Interviewer: An asparagine on one strand of the target sits where the nanobody's CDR1 and CDR3 loops converge. The target is a DUF551 domain-containing protein from Erwiniaceae: MLKSFKWVEVGGDIPSDVLSTAYETGAGRVICAVCEVDEALQGVGFPRLVWAYLDMDYNGMICRNTGQDISQYVVRWLPVDGAA

The starting nanobody, numbered sequentially rather than by an antibody scheme, is: QVQLVESGGGLVQPGGSLRLSCAASGITLSILNSGWYRQAPGKQRELVARSTSGGSTTYADSVKGRFTISRDNDKSTVYLQMNSLKPEDTAVYYCNILGEDTSTGRFYWSWGQGTQVTVSS

This is the structural model for those sequences.
Amino acid sequence: MLKSFKWVEVGGDIPSDVLSTAYETGAGRVICAVCEVDEALQGVGFPRLVWAYLDMDYNGMICRNTGQDISQYVVRWLPVDGAA
Amino acid sequence: QVQLVESGGGLVQPGGSLRLSCAASGITLSILNSGWYRQAPGKQRELVARSTSGGSTTYADSVKGRFTISRDNDKSTVYLQMNSLKPEDTAVYYCNILGEDTSTGRFYWSWGQGTQVTVSS
């Protein structure tokens, strides 16, 4: 069963057990997440919930499917276990 | 929630300078990564400058040589020094910080609410 994490508001604390899921990639250290995105991004065809990762070296939330930096549209994010 | 507060914006003539500041209110953060973004009316927010804990910096081509990002971890503050300002730099400027409150061990990824910079003759 997948580990259940809580939604993190932008500006809210990132729990330590979420940080322990961060892992190194060739591009840097990341935390996988599902992001709820605002209406502006939804209005151009994105779903309300987007698979993403927080790139801790880049300092941005990156959509997994498109590679776009969606940081400015994130309402809240749900960390997920990075074991894909 | 951690609130970031930008300051130092305002109205300035072309060729002038401003220094923006961004700090967390009420807590001390060790800044891991930081950035400045800007958004002009009707446009998407764009990266202006980024800094990492390792000292790496990145700038948008349009601001290279004119803008300098810096930090003071003792004051939990990120700065953007903006020189040789142009009308095209007019925008709301936002800071973004990935930081740690070392007294609690809690980490934050947060945005400020923005500060207006207007460059006009």
């Amino acid at each position: 069963m997948l580990k259940s994490f809580k939604w993190v508001e932008v500006g809210g604390d990132i729990p330590s057990d979420v940080l322990s899921t961060a892992y190194e990639t060739g591009a840097g250290r990341v935390i996988c997440a599902v992001c709820e995105v605002d209406e502006a991004l939804q209005g151009v065809g994105f779903p309300r919930l987007v698979w993403a990762y927080l790139d801790m070296d880049y300092n941005g939330m990156i959509c997994r499917n498109t590679g776009q930096d969606i940081s400015q549209y994130v309402v809240r994010w749900l960390p997920v276990d990075g074991a894909a | 929630q951690v609130q970031l507060v930008e300051s130092g914006g305002g109205l300035v003539q072309p060729g002038g300078s401003l220094r923006l500041s961004c700090a967390a209110s009420g807590i001390t953060l060790s800044i891991l990564n930081s950035g400045w973004y800007r958004q002009a009316p009707g446009k998407q927010r764009e990266l202006v400058a980024r800094s990492t804990s390792g000292g790496s910096t990145t700038y948008a081509d349009s601001v290279k040589g004119r803008f300098t990002i810096s930090r003071d971890n003792d004051k939990s503050t990120v700065y953007l020094q903006m020189n040789s300002l142009k009308p095209e730099d007019t925008a709301v400027y936002y800071c973004n910080i990935l930081g740690e409150d070392t007294s609690t061990g809690r980490f934050y990824w947060s945005w400020g609410q923005g500060t207006q910079v207007t460059v006009s003759s």

How do they meet?

Designer: That asparagine is target Asn59. Nearby, the binder's CDR2 meets target Tyr58, while CDR3 runs along the target loop from Gly11 to Ile14. All structures and outcomes here are computed, with nothing measured in a lab. Each step mutates the parent sequence, meaning the best binder so far.

Interviewer: Are Gly35Leu, Arg50Ser and Ile97Leu together a gain or a loss for binding?

Designer: A predicted loss. In the parent, Arg50 hydrogen-bonds to and lies against target Tyr58, while Gly35 and Ile97 only graze target Asn59. The variant cannot be placed reliably. Serine may be too short to replace arginine, but no mutation is isolated.

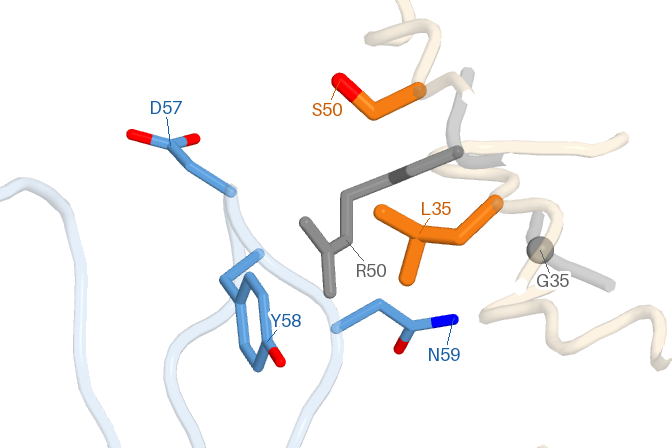
Arg50Ser and Gly35Leu are shown near target Asp57, Tyr58 and Asn59, with old side chains gray, new ones orange and target residues blue. Each close-up shows one of several predicted models, with close polar atoms joined by dashes; some don't hold up in repeat predictions, and the text doesn't count them.

Interviewer: Would dropping Ser34Lys with Ser110Pro mean missing a better binder?

Designer: No, predicted binding declines. Binder Ser34 skims target Asn59, and binder Ser110 skims target Val10 and Gly11. Proline might distort the CDR3 backbone, but without a dependable pose, these faint contacts explain little.

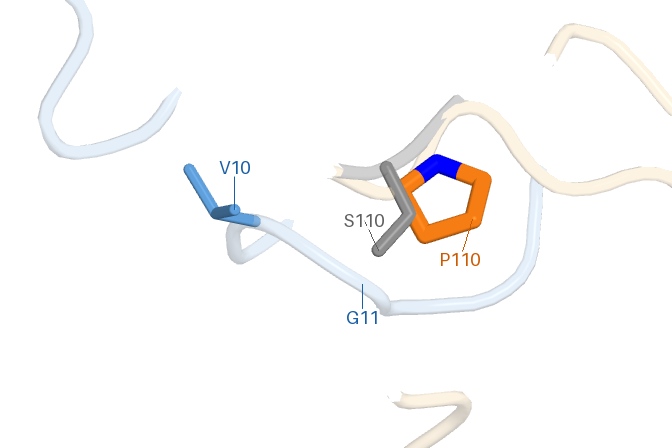
Ser110Pro is shown beside target Val10 and Gly11.

Interviewer: Is Asn96Ser with Ser110His harmful or helpful?

Designer: Harmful, by prediction. The parent's Asn96, in CDR3, hydrogen-bonds to target Asn59. A shorter serine may not reach that partner, though the variant's placement is uncertain.

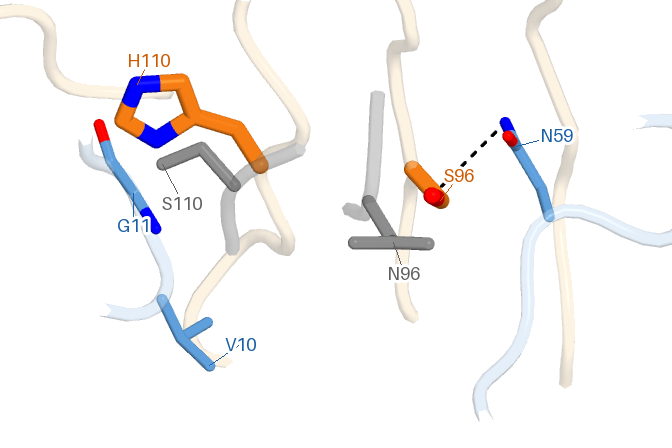
Asn96Ser and Ser110His appear with target Val10, Gly11 and Asn59.

Interviewer: If Asn96Tyr and Ser110Gly were adopted, would they be worth keeping?

Designer: No, modelled binding declines, and no reliable pose emerges. Tyrosine may be too bulky to pair with target Asn59, and glycine could loosen CDR3. Both substitutions at binder position 96 come with changes at 110, so the blame stays unassigned.

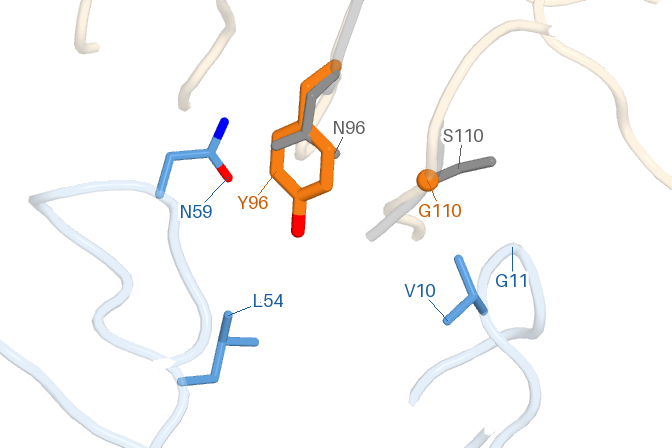
Asn96Tyr and Ser110Gly are laid onto the parent's pose, near target Val10, Gly11, Leu54 and Asn59.

Interviewer: Give me a call on Arg50Phe with Phe107Asn: keep, cut or indifferent?

Designer: Indifferent; predicted binding is flat, so the parent stays. Binder Phe50 gives up the hydrogen bond to target Tyr58 but rests against target Asp57, Tyr58 and Asn59. Binder Asn107 keeps the backbone bond to target Ile14 without packing against it, and binder Arg106 gains a salt bridge to target Asp13. Gains and losses may cancel.

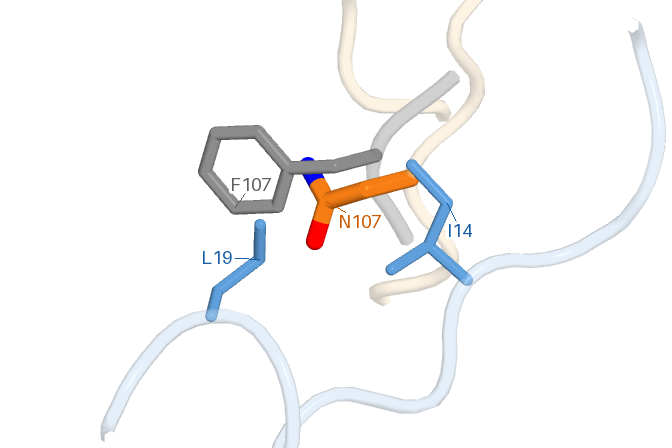
Phe107Asn is shown with target Ile14 and Leu19.

Interviewer: State whether Asn33Arg with Leu98Asn is favourable or unfavourable.

Designer: Unfavourable, as computed. In the parent, Asn33 of CDR1 hydrogen-bonds to target Met56's backbone, and Leu98 of CDR3 leans on that methionine. The variant has no trustworthy pose, but polar asparagine plausibly suits a greasy neighbour less than leucine does.

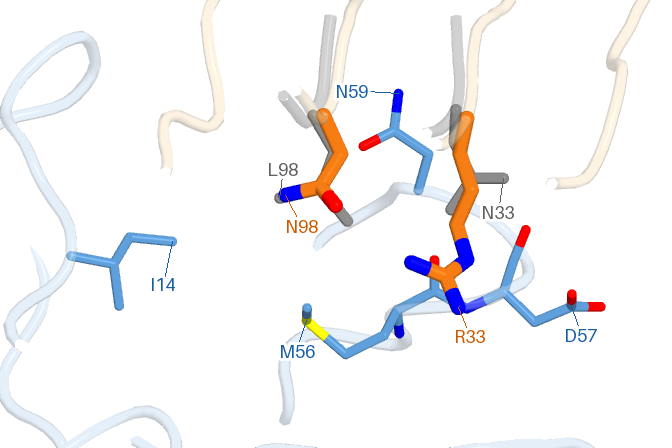
Asn33Arg and Leu98Asn appear near target Ile14, Met56, Asp57 and Asn59.

Interviewer: Do Asn33Arg, Glu100Arg and Phe107Arg amount to a gain or a loss?

Designer: A loss, the prediction suggests. The parent's Phe107 covers target Ile14 and Leu19, while its Glu100 has no steady partner. The added positive charge might be unwelcome, but the uncertain pose leaves the cause open.

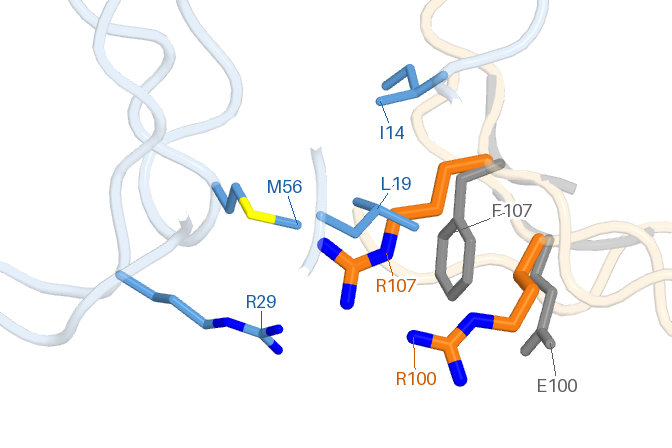
Phe107Arg and Glu100Arg are laid onto the parent's pose, near target Ile14, Leu19, Arg29 and Met56.

Interviewer: Would dropping Ser34Glu, Arg106Asn and Phe107His mean missing a better binder?

Designer: Yes, this variant is predicted to bind better and becomes the parent sequence. Binder His107 retains phenylalanine's contacts with target Ile14 and Leu19, Asn106 still meets target Asp13, and Glu34 only brushes target Asn59. Elsewhere, binder Ser53 gains a hydrogen bond to target Asp57. That may help, but the mutated residues' own contacts don't explain the gain.

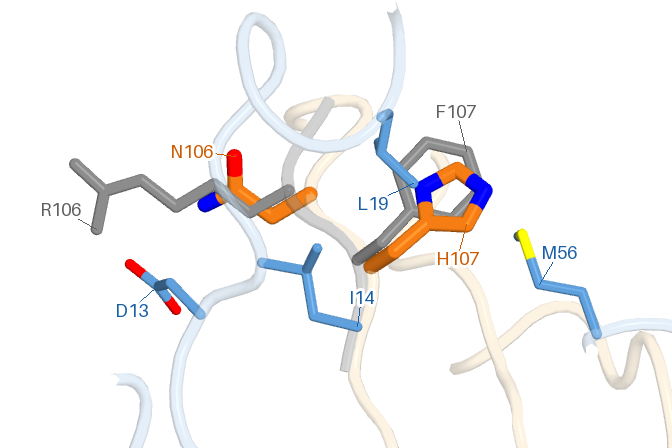
Phe107His and Arg106Asn are shown with target Asp13, Ile14, Leu19 and Met56.

Interviewer: Is Leu98Ser with Tyr108His harmful or helpful?

Designer: Harmful, in the model. Binder Leu98 lies against target Met56, and binder Tyr108 against target Gly12 and Asp13. Smaller replacements may cover these surfaces poorly, although the variant cannot be positioned with confidence.

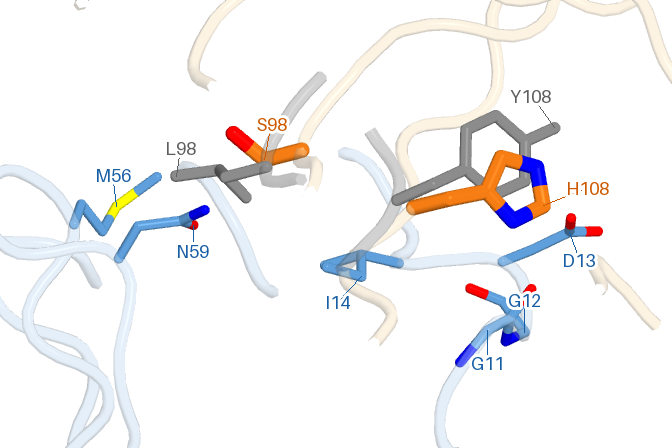
Tyr108His and Leu98Ser appear near target Gly12, Asp13, Ile14 and Met56.

Interviewer: Would Asn33Arg with His107Arg be worth keeping?

Designer: Not especially; predicted binding barely changes, and the parent stays. Binder Arg33 forms a salt bridge with target Asp57, but binder Ser53 loses its hydrogen bond there, and the bond to target Met56's backbone goes too, perhaps an even trade. Binder Arg107 preserves the contacts with target Ile14 and Leu19. This tolerance casts suspicion on Glu100Arg in the earlier arginine trio, though the parent differs.

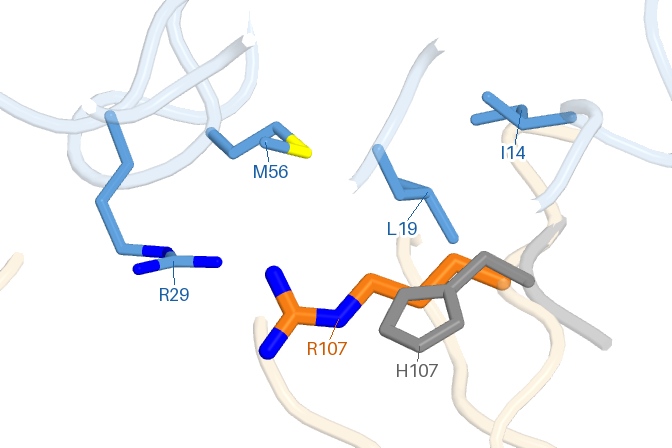
His107Arg is shown with target Ile14, Leu19, Arg29 and Met56.

Interviewer: Your call on Asn33Ser with Leu98Phe: keep, cut or indifferent?

Designer: Keep; predicted binding improves greatly, making this the parent sequence. Binder Phe98 reaches target Ile14 as well as Met56, so the larger ring seems to bridge hydrophobic side chains on separate loops. Binder Ser33 preserves asparagine's contacts. Binder Arg50 and Ser53 also gain hydrogen bonds to the backbones of target Asn59 and Asp57, respectively. Either mutation could contribute.

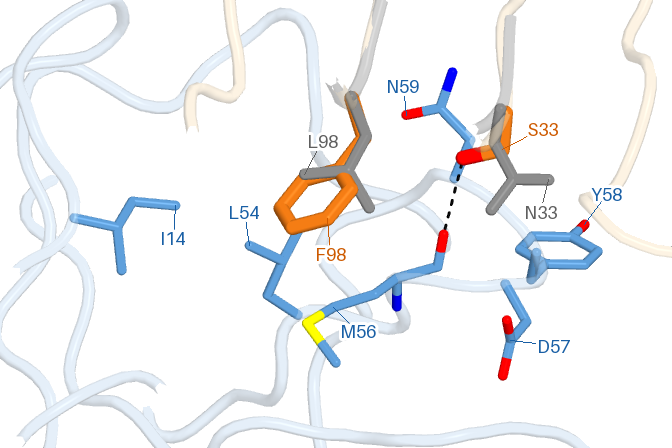
Asn33Ser and Leu98Phe appear with target Ile14, Leu54, Met56, Asp57 and Asn59.

Interviewer: Are Ser33Arg, Phe98Leu and Tyr108His together favourable or unfavourable?

Designer: Strongly unfavourable, by prediction. Binder Leu98 no longer reaches target Ile14. Binder Arg33 pairs with target Asp57, again as binder Ser53 loses a hydrogen bond to it. Binder His108 bonds to the backbone of target Gly11 and Gly12. The new polar contacts apparently cannot make up for what is lost.

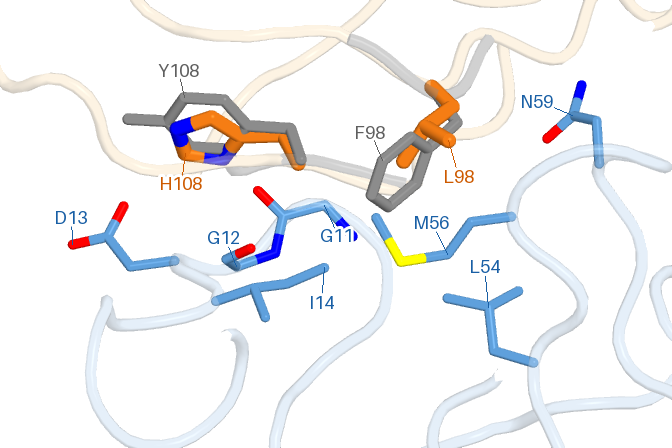
Tyr108His and Phe98Leu are shown near target Gly11, Gly12, Asp13, Ile14 and Met56.

Interviewer: In your view, are Phe98Leu, Asn106Val and Trp109Tyr a gain or a loss?

Designer: A large predicted loss. The parent's Trp109 nestles among target Val10, Leu54, Met61, Ser71 and Val74 and hydrogen-bonds to target Asn59. Tyrosine bonds to target Ser71 instead and loses both valines, suggesting it underfills the pocket. Binder Leu98 also loses target Ile14, while Val106 still meets target Asp13.

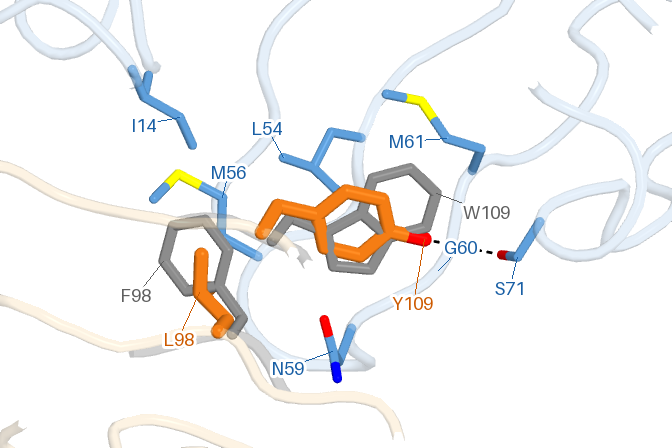
Trp109Tyr and Phe98Leu appear with target Ile14, Leu54, Met56, Asn59, Met61 and Ser71.

Interviewer: Would dropping Gly35Asp with Arg50Ile mean missing a better binder?

Designer: No, computed binding falls sharply. In this parent, Arg50 hydrogen-bonds to target Tyr58 and Asn59 and forms a salt bridge with target Asp69. Isoleucine's side chain can do neither, and aspartate may be awkward beside target Asn59. No reliable pose is available to check either idea.

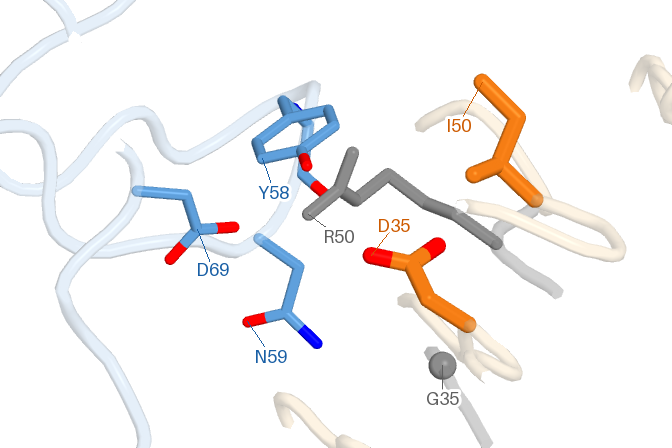
Arg50Ile and Gly35Asp are shown with target Tyr58, Asn59 and Asp69.

Interviewer: Are Phe98Leu, Asn106Arg and His107Arg harmful or helpful?

Designer: Very harmful, as modelled. Binder Arg106 gains a salt bridge to target Asp13, but neither Leu98 nor Arg107 of the binder packs against target Ile14. Every variant that gives up Phe98 fares far worse, which implicates the ring, although it never changes alone.

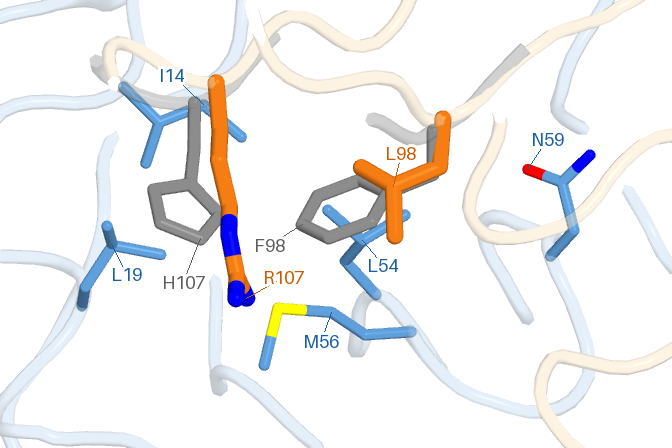
His107Arg and Phe98Leu appear near target Ile14, Leu19, Leu54 and Met56.

Interviewer: If Gly35Ala and Asn106Arg were adopted, would they be worth keeping?

Designer: Yes, predicted binding improves, and this becomes the parent sequence. The contacts don't show why: binder Ala35 still only grazes target Asn59, and Arg106 rests on target Asp13 without a salt bridge. Alanine might steady the backbone. Arginine could suit the acidic neighbour, but an earlier gain comes with its removal.

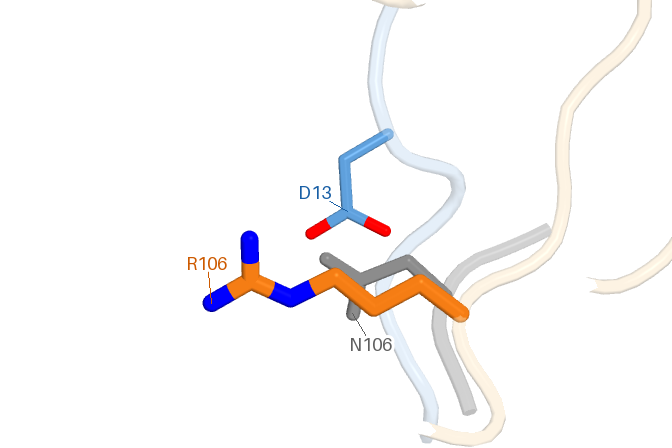
Asn106Arg is shown beside target Asp13.

Interviewer: State whether Arg50Leu with Tyr108Arg is favourable or unfavourable.

Designer: Strongly unfavourable in the prediction, with no dependable pose. Leucine cannot reproduce binder Arg50's polar bonds to target Tyr58, Asn59 and Asp69, and the other mutation removes the ring lying over target Gly12 and Asp13. Either could be responsible.

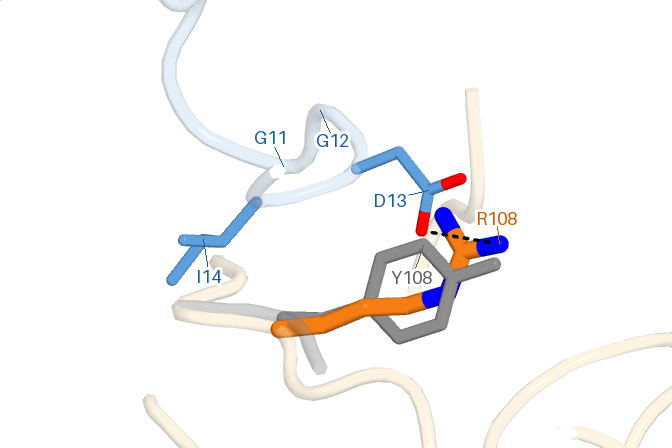
Tyr108Arg appears with target Gly11, Gly12, Asp13 and Ile14.

Interviewer: Which design is best overall?

Designer: The one carrying Asn33Ser, Ser34Glu, Gly35Ala, Leu98Phe and Phe107His, with its original Arg106 restored. It is predicted to bind far better than the start, with a confidently modelled interface: QVQLVESGGGLVQPGGSLRLSCAASGITLSILSEAWYRQAPGKQRELVARSTSGGSTTYADSVKGRFTISRDNDKSTVYLQMNSLKPEDTAVYYCNIFGEDTSTGRHYWSWGQGTQVTVSS

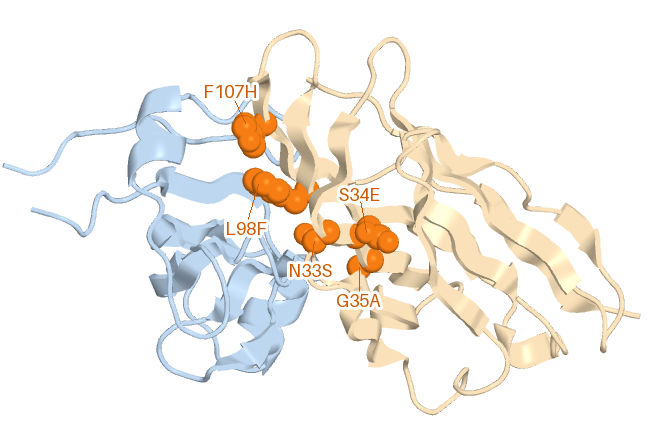
The final complex shows the target in pale blue and the binder in pale orange, with side chains that differ from the start as orange spheres.

Interviewer: What does this target want from a binder?

Designer: The predictions favour large aromatics in CDR3: Phe98 across target Ile14, Leu54 and Met56, Trp109 in the pocket around target Met61, and Tyr108 over target Gly12 and Asp13. Backbone hydrogen bonds tie that loop to target Gly11 and Ile14, which may explain why binder position 107 accepts varied side chains.

On the polar side, they favour binder Arg50 reaching target Tyr58 and Asp69, Ser53 bonding to target Asp57, and Asn96 bonding to target Asn59, with small residues at binder positions 33 and 35.

They disfavour shrinking the binder's aromatics at 98, 108 and 109, putting serine or aliphatic residues at 50, placing leucine or aspartate at 35, and disturbing Asn96 or Ser110. An added salt bridge does not appear to repay lost hydrophobic packing. Because the mutations come in groups, each of these preferences remains an inference.